Minibinder design against a DUF1508 domain-containing protein

The surface that the binder covered on this DUF1508 domain-containing protein was mainly the exposed side of a helix, where small and nonpolar residues lay among polar and charged ones. It extended to a nearby arginine and neighbouring loops. All structures and binding outcomes here came from computation, and none was measured in an experiment.

Target sequence: MPGHYIIKQSNAAQPYHFVLRADNNHVILTSENYASKQGALKGIASCQINSPDDGRYQRKQSTAAQPYSFVLKAGNGEIIGRSENYTTEASRETGIASVKVNGPTSDIRDETT

Starting binder, 90 residues: DKKNLDEAIEFLDGLDVDPFLRAPRGARILFFQLLAEDIDAMKDPKERRRAKRILRRKKKEFLKERAKNKNVSEEELDEIERRFDKLLSQ

This is the structural model for those sequences.
């Protein structure tokens, strides 16, 4: 069963963002920040469209203790969202697979109101 | 607001028709709804013309992919084309 998106609001200057949760409620992708809810919804639409395409994932590695991560990108290179950090390359790849499976969900929940 | 306009143009320009055709119907509907709202909010005729120029280019790409695509029903392809045309008529 696929997961869901949640639109969230903070007290920051760009207060809107979304997360994608897997079917076990784990957050698997966190969006950029947006100035408006409509911006967050556009990010969700972009995620739904682009998440099945492996070519949209940029795999990243740092020198930190949890060095592996990824970003998901739109066709024009704009970052849609970012993963958590992983300790292994294999767990990063599992995270990518989870975003591919869950990203097409039409279940969008709004926690901003 | 210029920043919201730039986001709308980037949203439209970032559309790749091939993955769009493979996306769930709900994602395509949301895309068109959000873009319709953006175009409706554009009061400057120059901004609307720029958005529509990009939209016409994306429709041309859709028509090319439609001619090659056998995996999406004709009914669904007709709906997509109607939604492009509705946006262009705004």
């Amino acid at each position: 069963m696929p997961g869901h998106y949640i639109i969230k609001q903070s007290n920051a200057a760009q207060p809107y963002h979304f997360v994608l949760r897997a079917d076990n409620n784990h957050v698997i992708l966190t969006s950029e920040n947006y100035a408006s809810k409509q911006g967050a919804l556009k990010g969700i639409a972009s995620c739904q469209i682009n998440s099945p395409d492996d070519g949209r994932y940029q795999r990243k590695q740092s020198t930190a203790a949890q060095p592996y991560s990824f970003v998901l990108k739109a066709g024009n290179g704009e970052i849609i969202g970012r993963s958590e950090n992983y300790t292994t390359e294999a767990s990063r790849e599992t995270g990518i697979a989870s975003v591919k499976v869950n990203g097409p969900t039409s279940d969008i929940r709004d926690e901003t109101t | 607001d210029k920043k919201n306009l730039d986001e709308a143009i980037e949203f439209l320009d970032g559309l790749d028709v091939d993955p769009f055709l493979r996306a769930p119907r709900g994602a395509r509907i949301l895309f068109f709804q959000l873009l319709a709202e953006d175009i409706d909010a554009m009061k400057d005729p120059k901004e609307r013309r720029r958005a529509k120029r990009i939209l016409r280019r994306k429709k041309k790409e859709f028509l090319k992919e439609r001619a090659k695509n056998k995996n999406v029903s004709e009914e669904e392809l007709d709906e997509i084309e109607r939604r492009f045309d509705k946006l262009l008529s705004q």

Each step made one or two replacements in the template, meaning the best design up to that point, and was judged against it.

Step 1. For binding to the target, L30I was predicted to be harmful. Leu30, in the binder's third helix, had rested against target Ala45, whereas isoleucine only grazed it. The two side chains are equally large, but isoleucine branches nearer the backbone and probably lacked the reach to cover so small a partner. The template kept leucine.

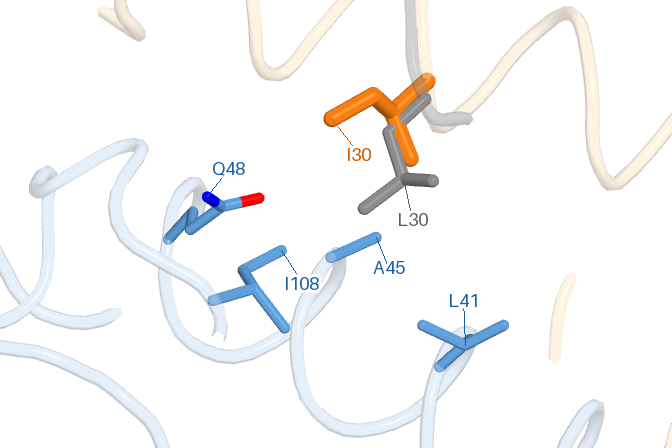
The L30I replacement beside target Leu41, Ala45, Gln48 and Ile108, with the old side chain in gray, the new one in orange and target residues in blue. The close-ups each come from a single predicted structure, whose polar contacts are dashed; only those that persist from model to model count as bonds in the text.

Step 2. N4R and E37R were assessed together, and the predicted verdict was a loss. Position 4, in the binder's first helix, had no lasting contact with the target before or after. Position 37, in the third helix, hydrogen-bonded to target Gln38 as either glutamate or arginine. These contacts did not explain the loss, which could not be assigned to either replacement. Both were dropped.

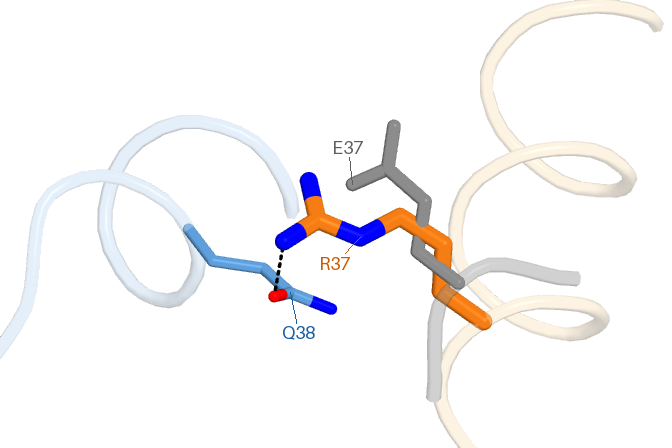
The E37R replacement beside target Gln38.

Step 3. The computed binding call for E7D with D38G was a large loss. In the template, Glu7 of the first helix had brushed target Lys42, while Asp38 of the third helix formed a salt bridge with that lysine and a hydrogen bond with target Gln38. The variant could not be placed reliably on the target. Glycine removes the carboxylate and tends to loosen helices, making it a plausible cause, but the shorter acid at position 7 may have contributed. Neither was kept.

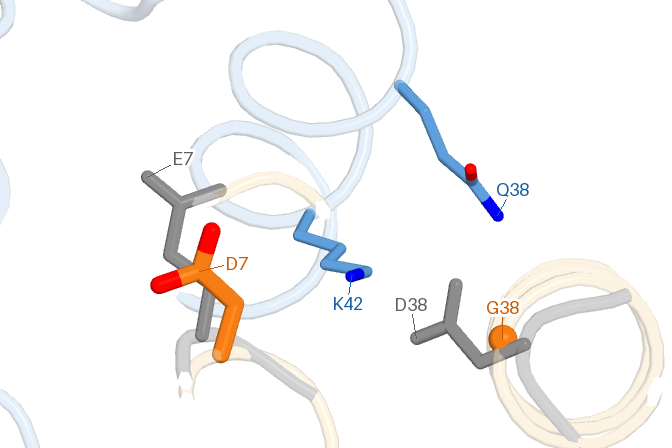
D38G and E7D with target Gln38 and Lys42, the variant laid onto the earlier design's pose.

Step 4. For predicted binding, E7Q with L30I was very harmful. Binder Gln7 made only glancing contacts with target Tyr34, Ala35, Ser36, Gly39 and Lys42, and Ile30 skimmed Ala45 and Gln48. Binder Asp38 also lost its hydrogen bond to target Gln38. The setback exceeded that of L30I alone, suggesting that removing the negative charge near Lys42 added to the damage. The template stood.

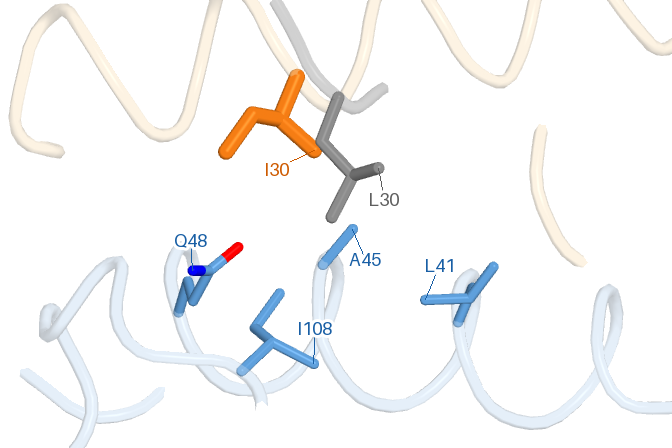
The L30I replacement beside target Leu41, Ala45, Gln48 and Ile108.

Step 5. P19L was evaluated, and the predicted verdict was a gain. Pro19, in the binder's second helix, had only just reached target Ile49 and Arg56. Leucine settled against Asn50, Asp53 and Arg56. Even polar side chains offer carbon atoms for a nonpolar neighbour to cover, and the longer leucine probably filled space that proline had left open. This variant became the template.

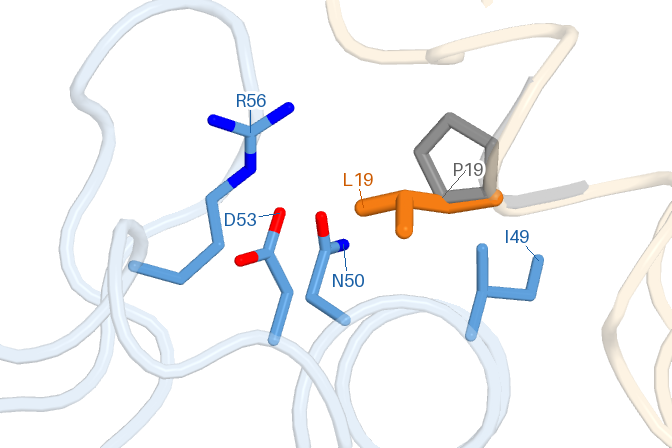
The P19L replacement among target Ile49, Asn50, Asp53 and Arg56.

Step 6. The modelled binding call for L34E was a loss. Leu34, in the binder's third helix, had lain against target Leu41 and Lys42. Glutamate retained those neighbours and added hydrogen bonding to Gln38, including through the backbone, while binder Glu10 came up against target Glu78. The likeliest reading was that the new bonds did not repay the cost of partly burying a charge beside Leu41. Leucine stayed.

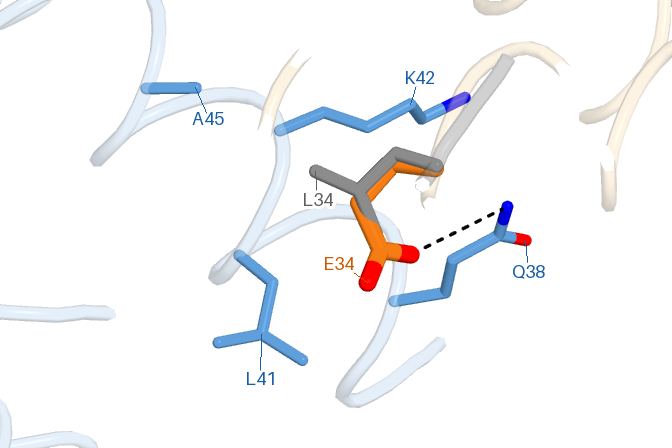
The L34E replacement among target Gln38, Leu41, Lys42 and Ala45.

Step 7. For binding to the target, F20Y was predicted to be inconsequential. Either ring at this second-helix position leaned on target Ile49, and the added hydroxyl found no partner. Elsewhere, binder Glu7 and Asp38 sat more closely against target Lys42, and binder Asp13 hydrogen-bonded to target Asn76, without net benefit. The template retained phenylalanine.

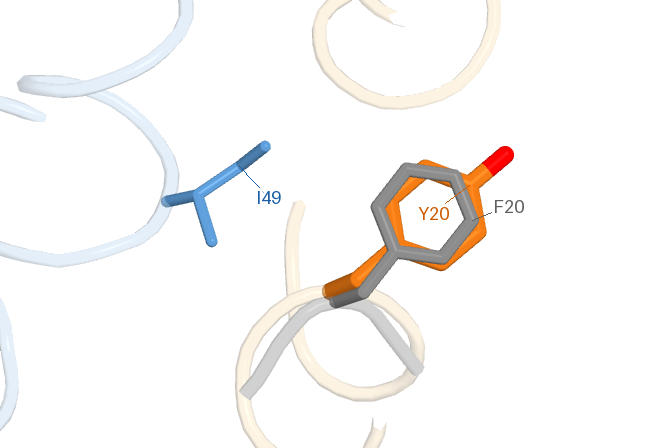
The F20Y replacement beside target Ile49.

Step 8. A27I was scored, and the predicted verdict was a loss. Ala27, in the third helix, had fitted against target Gln48, and isoleucine reached Ile49 and Pro104 as well. However, binder Ala23, Pro24 and Leu30 lost their respective contacts with target Ile49, Pro104 and Ala45. The bulkier side chain seemed to wedge its neighbours away. New hydrogen bonds from binder Glu7 to the target Ala35 backbone and from Asp13 to Asn76 did not compensate, nor did closer contact between Asp38 and Lys42. Alanine stayed.

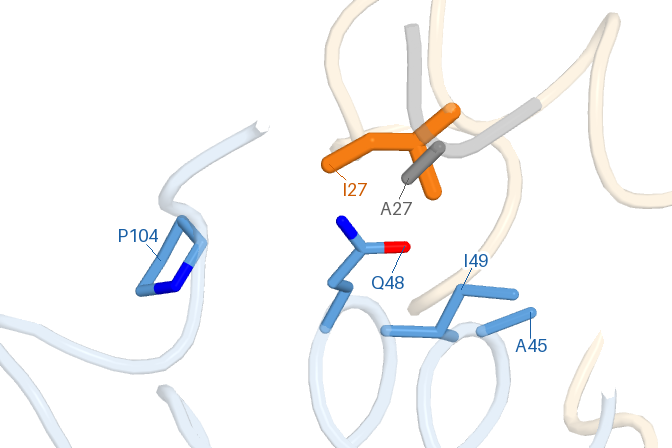
The A27I replacement among target Ala45, Gln48, Ile49 and Pro104.

Step 9. The computed binding call for L19E with D38Q was a large loss. The model found no dependable placement for the variant. Glutamate put a charge where binder Leu19 had covered target Asn50, Asp53 and Arg56, while glutamine removed the charge that had paired binder Asp38 with target Lys42. Either could have been responsible, and both were discarded.

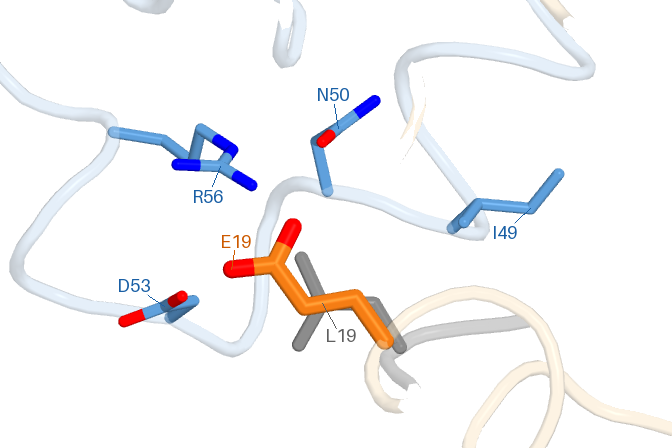
L19E with target Ile49, Asn50, Asp53 and Arg56, the variant laid onto the earlier design's pose.

Step 10. For binding to the target, E37D was computed to make little difference. The shorter acid gave up the hydrogen bond that binder Glu37 had made with target Gln38 and only brushed that residue. That bond therefore appeared dispensable, perhaps because water competed for it. The template kept glutamate.

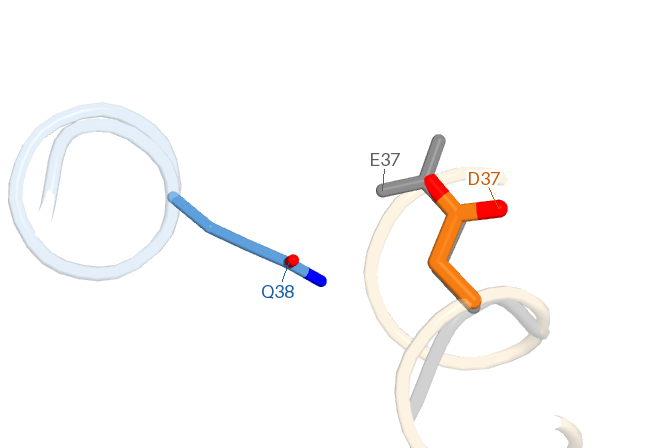
The E37D replacement beside target Gln38.

Step 11. D16Q was assessed, and the predicted verdict was a loss. Asp16, in the loop after the binder's first helix, had formed a salt bridge with target Arg56. Neutral glutamine made only faint contact with Asp53, Arg56 and Gly75. The missing charge pair was the probable cause, and aspartate stayed.

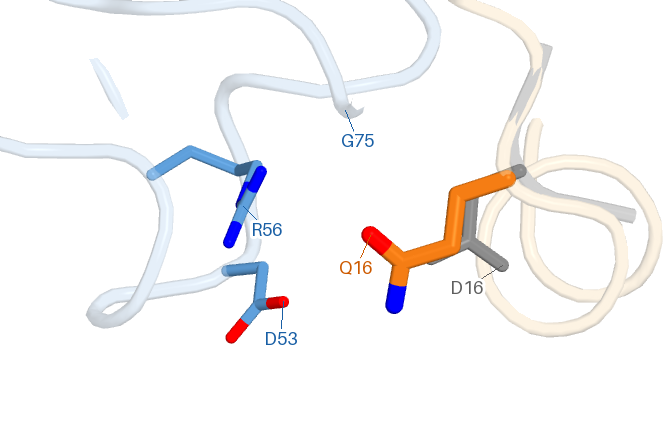
The D16Q replacement near target Asp53, Arg56 and Gly75.

Step 12. The modelled binding call for L19F was a large loss. Binder Phe19 still lay against target Asp53 and Arg56 but no longer against Asn50. With leucine having outdone both proline and phenylalanine, the site seemed to reward a particular shape, which a flat, rigid ring could not match. Leucine remained.

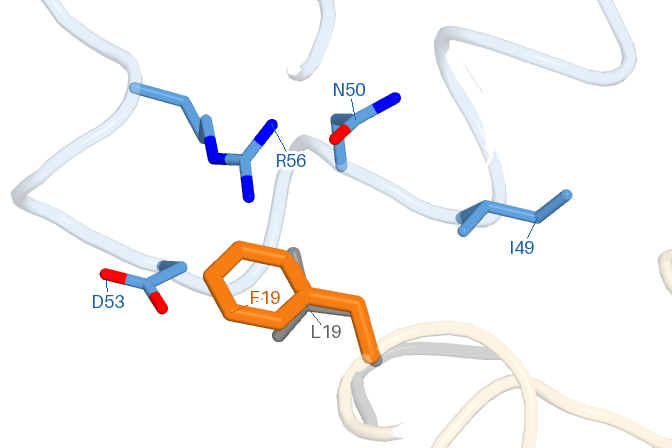
The L19F replacement among target Ile49, Asn50, Asp53 and Arg56.

Step 13. For binding to the target, F11W with D38Q was predicted to be very harmful, and the variant's position on the target was left uncertain. Phe11, in the binder's first helix, had covered target Lys42 and Ala45, where tryptophan may have been too bulky. But D38Q again removed the charge facing Lys42, so the effect of tryptophan could not be separated. Neither replacement was carried forward.

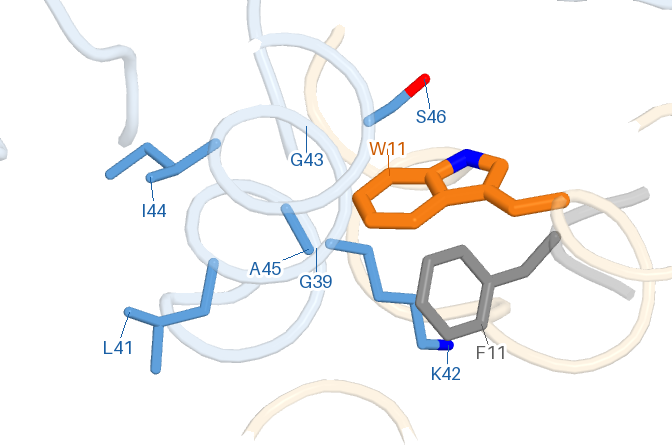
F11W beside the target stretch from Gly39 to Ser46, including Lys42 and Ala45, the variant laid onto the earlier design's pose.

Step 14. D38F was evaluated, and the predicted verdict was a large loss. The ring lay against target Gln38 and Lys42 but could supply neither the hydrogen bond nor the salt bridge of binder Asp38. Binder Glu10 paired with Lys42 instead and pressed against target Glu78, without rescuing the design. This single replacement showed that position 38 mattered by itself, and it fitted the inference that the earlier glycine and glutamine variants had also missed the carboxylate. Aspartate stayed.

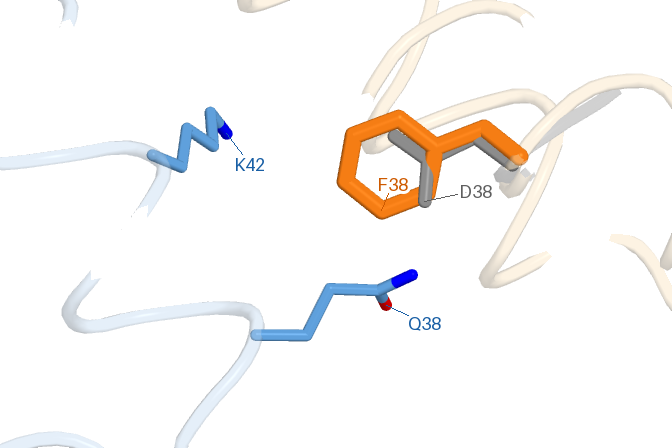
The D38F replacement beside target Gln38 and Lys42.

Step 15. The computed binding call for E10S with I54L was a gain. Glu10, in the binder's first helix, had made a backbone hydrogen bond with target Asn76 but held its negative charge close to target Glu78. Serine preserved that bond and hydrogen-bonded to Glu78. Position 54, in the fourth helix, had no persistent target contact with either side chain. Relief of charge repulsion was a reasonable explanation, although an effect of Leu54 on the fold could not be excluded. Both entered the template.

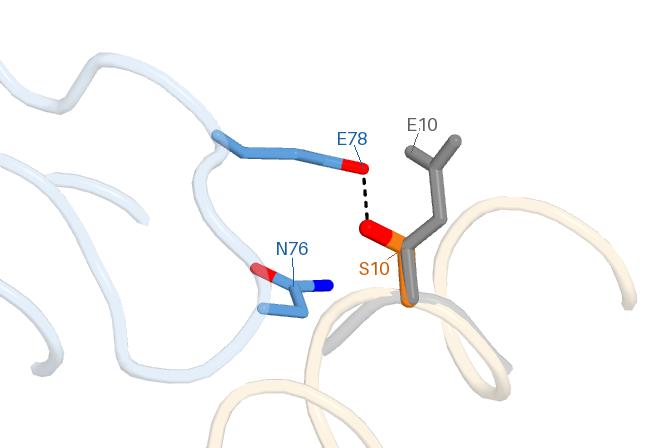
The E10S replacement beside target Asn76 and Glu78.

Step 16. For binding to the target, K3Q was predicted to be inconsequential. Lysine and glutamine alike, near the start of the binder's first helix, only skimmed target Ala35. The charge at this fringe position apparently mattered little, and the template was unchanged.

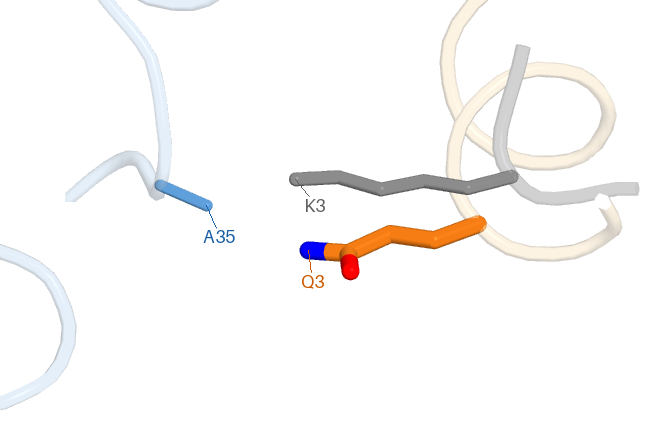
The K3Q replacement beside target Ala35.

The best design was the template from step 15, carrying E10S, P19L and I54L. Its predicted binding was far better than that of the starting binder, and its interface was modelled with confidence.

Final sequence: DKKNLDEAISFLDGLDVDLFLRAPRGARILFFQLLAEDIDAMKDPKERRRAKRLLRRKKKEFLKERAKNKNVSEEELDEIERRFDKLLSQ

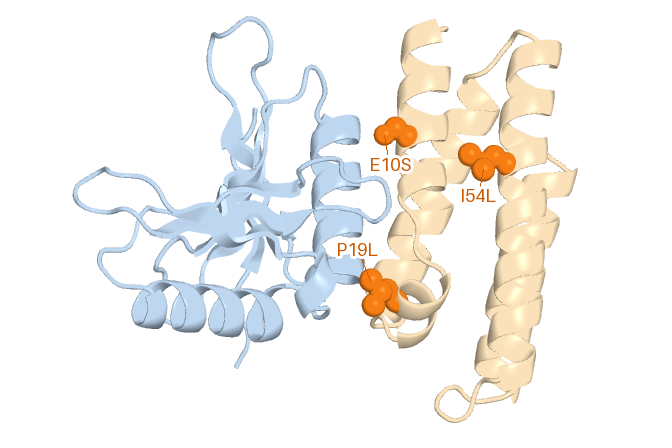
The whole final complex, with the target in pale blue, the binder in pale orange and side chains that differ from the start as orange spheres.

The predictions favored a closely fitted nonpolar centre over the target helix. Binder Phe11 and Leu34 covered target Lys42 and its neighbours Ala45 and Leu41, Leu30 reached Ala45, and a small Ala27 met Gln48. Phe20, Ala23 and Phe31 surrounded target Ile49, Pro24 met Pro104, and Leu19 fitted against Asn50, Asp53 and Arg56. Of these positions, only 19, 20, 27, 30 and 34 were varied singly, and tyrosine was tolerated at 20.

Around that centre, the predictions favored acids facing the target's positive charges. The clearest was binder Asp38, facing Lys42 and Gln38, followed by Asp16, facing Arg56. Binder Glu7 also formed a salt bridge with Lys42 in the final model, and Gly14 bonded backbone to backbone with target Gly75. Opposite target Glu78, the best design had a small neutral hydrogen-bond donor, Ser10, although it was tested only alongside Leu54. Positions 3 and 37 accepted conservative changes. The changes to avoid, by these predictions, were removing the acid at 16 or 38, or placing an aromatic ring at 19, bulk at 27, isoleucine at 30 or an acid at 34.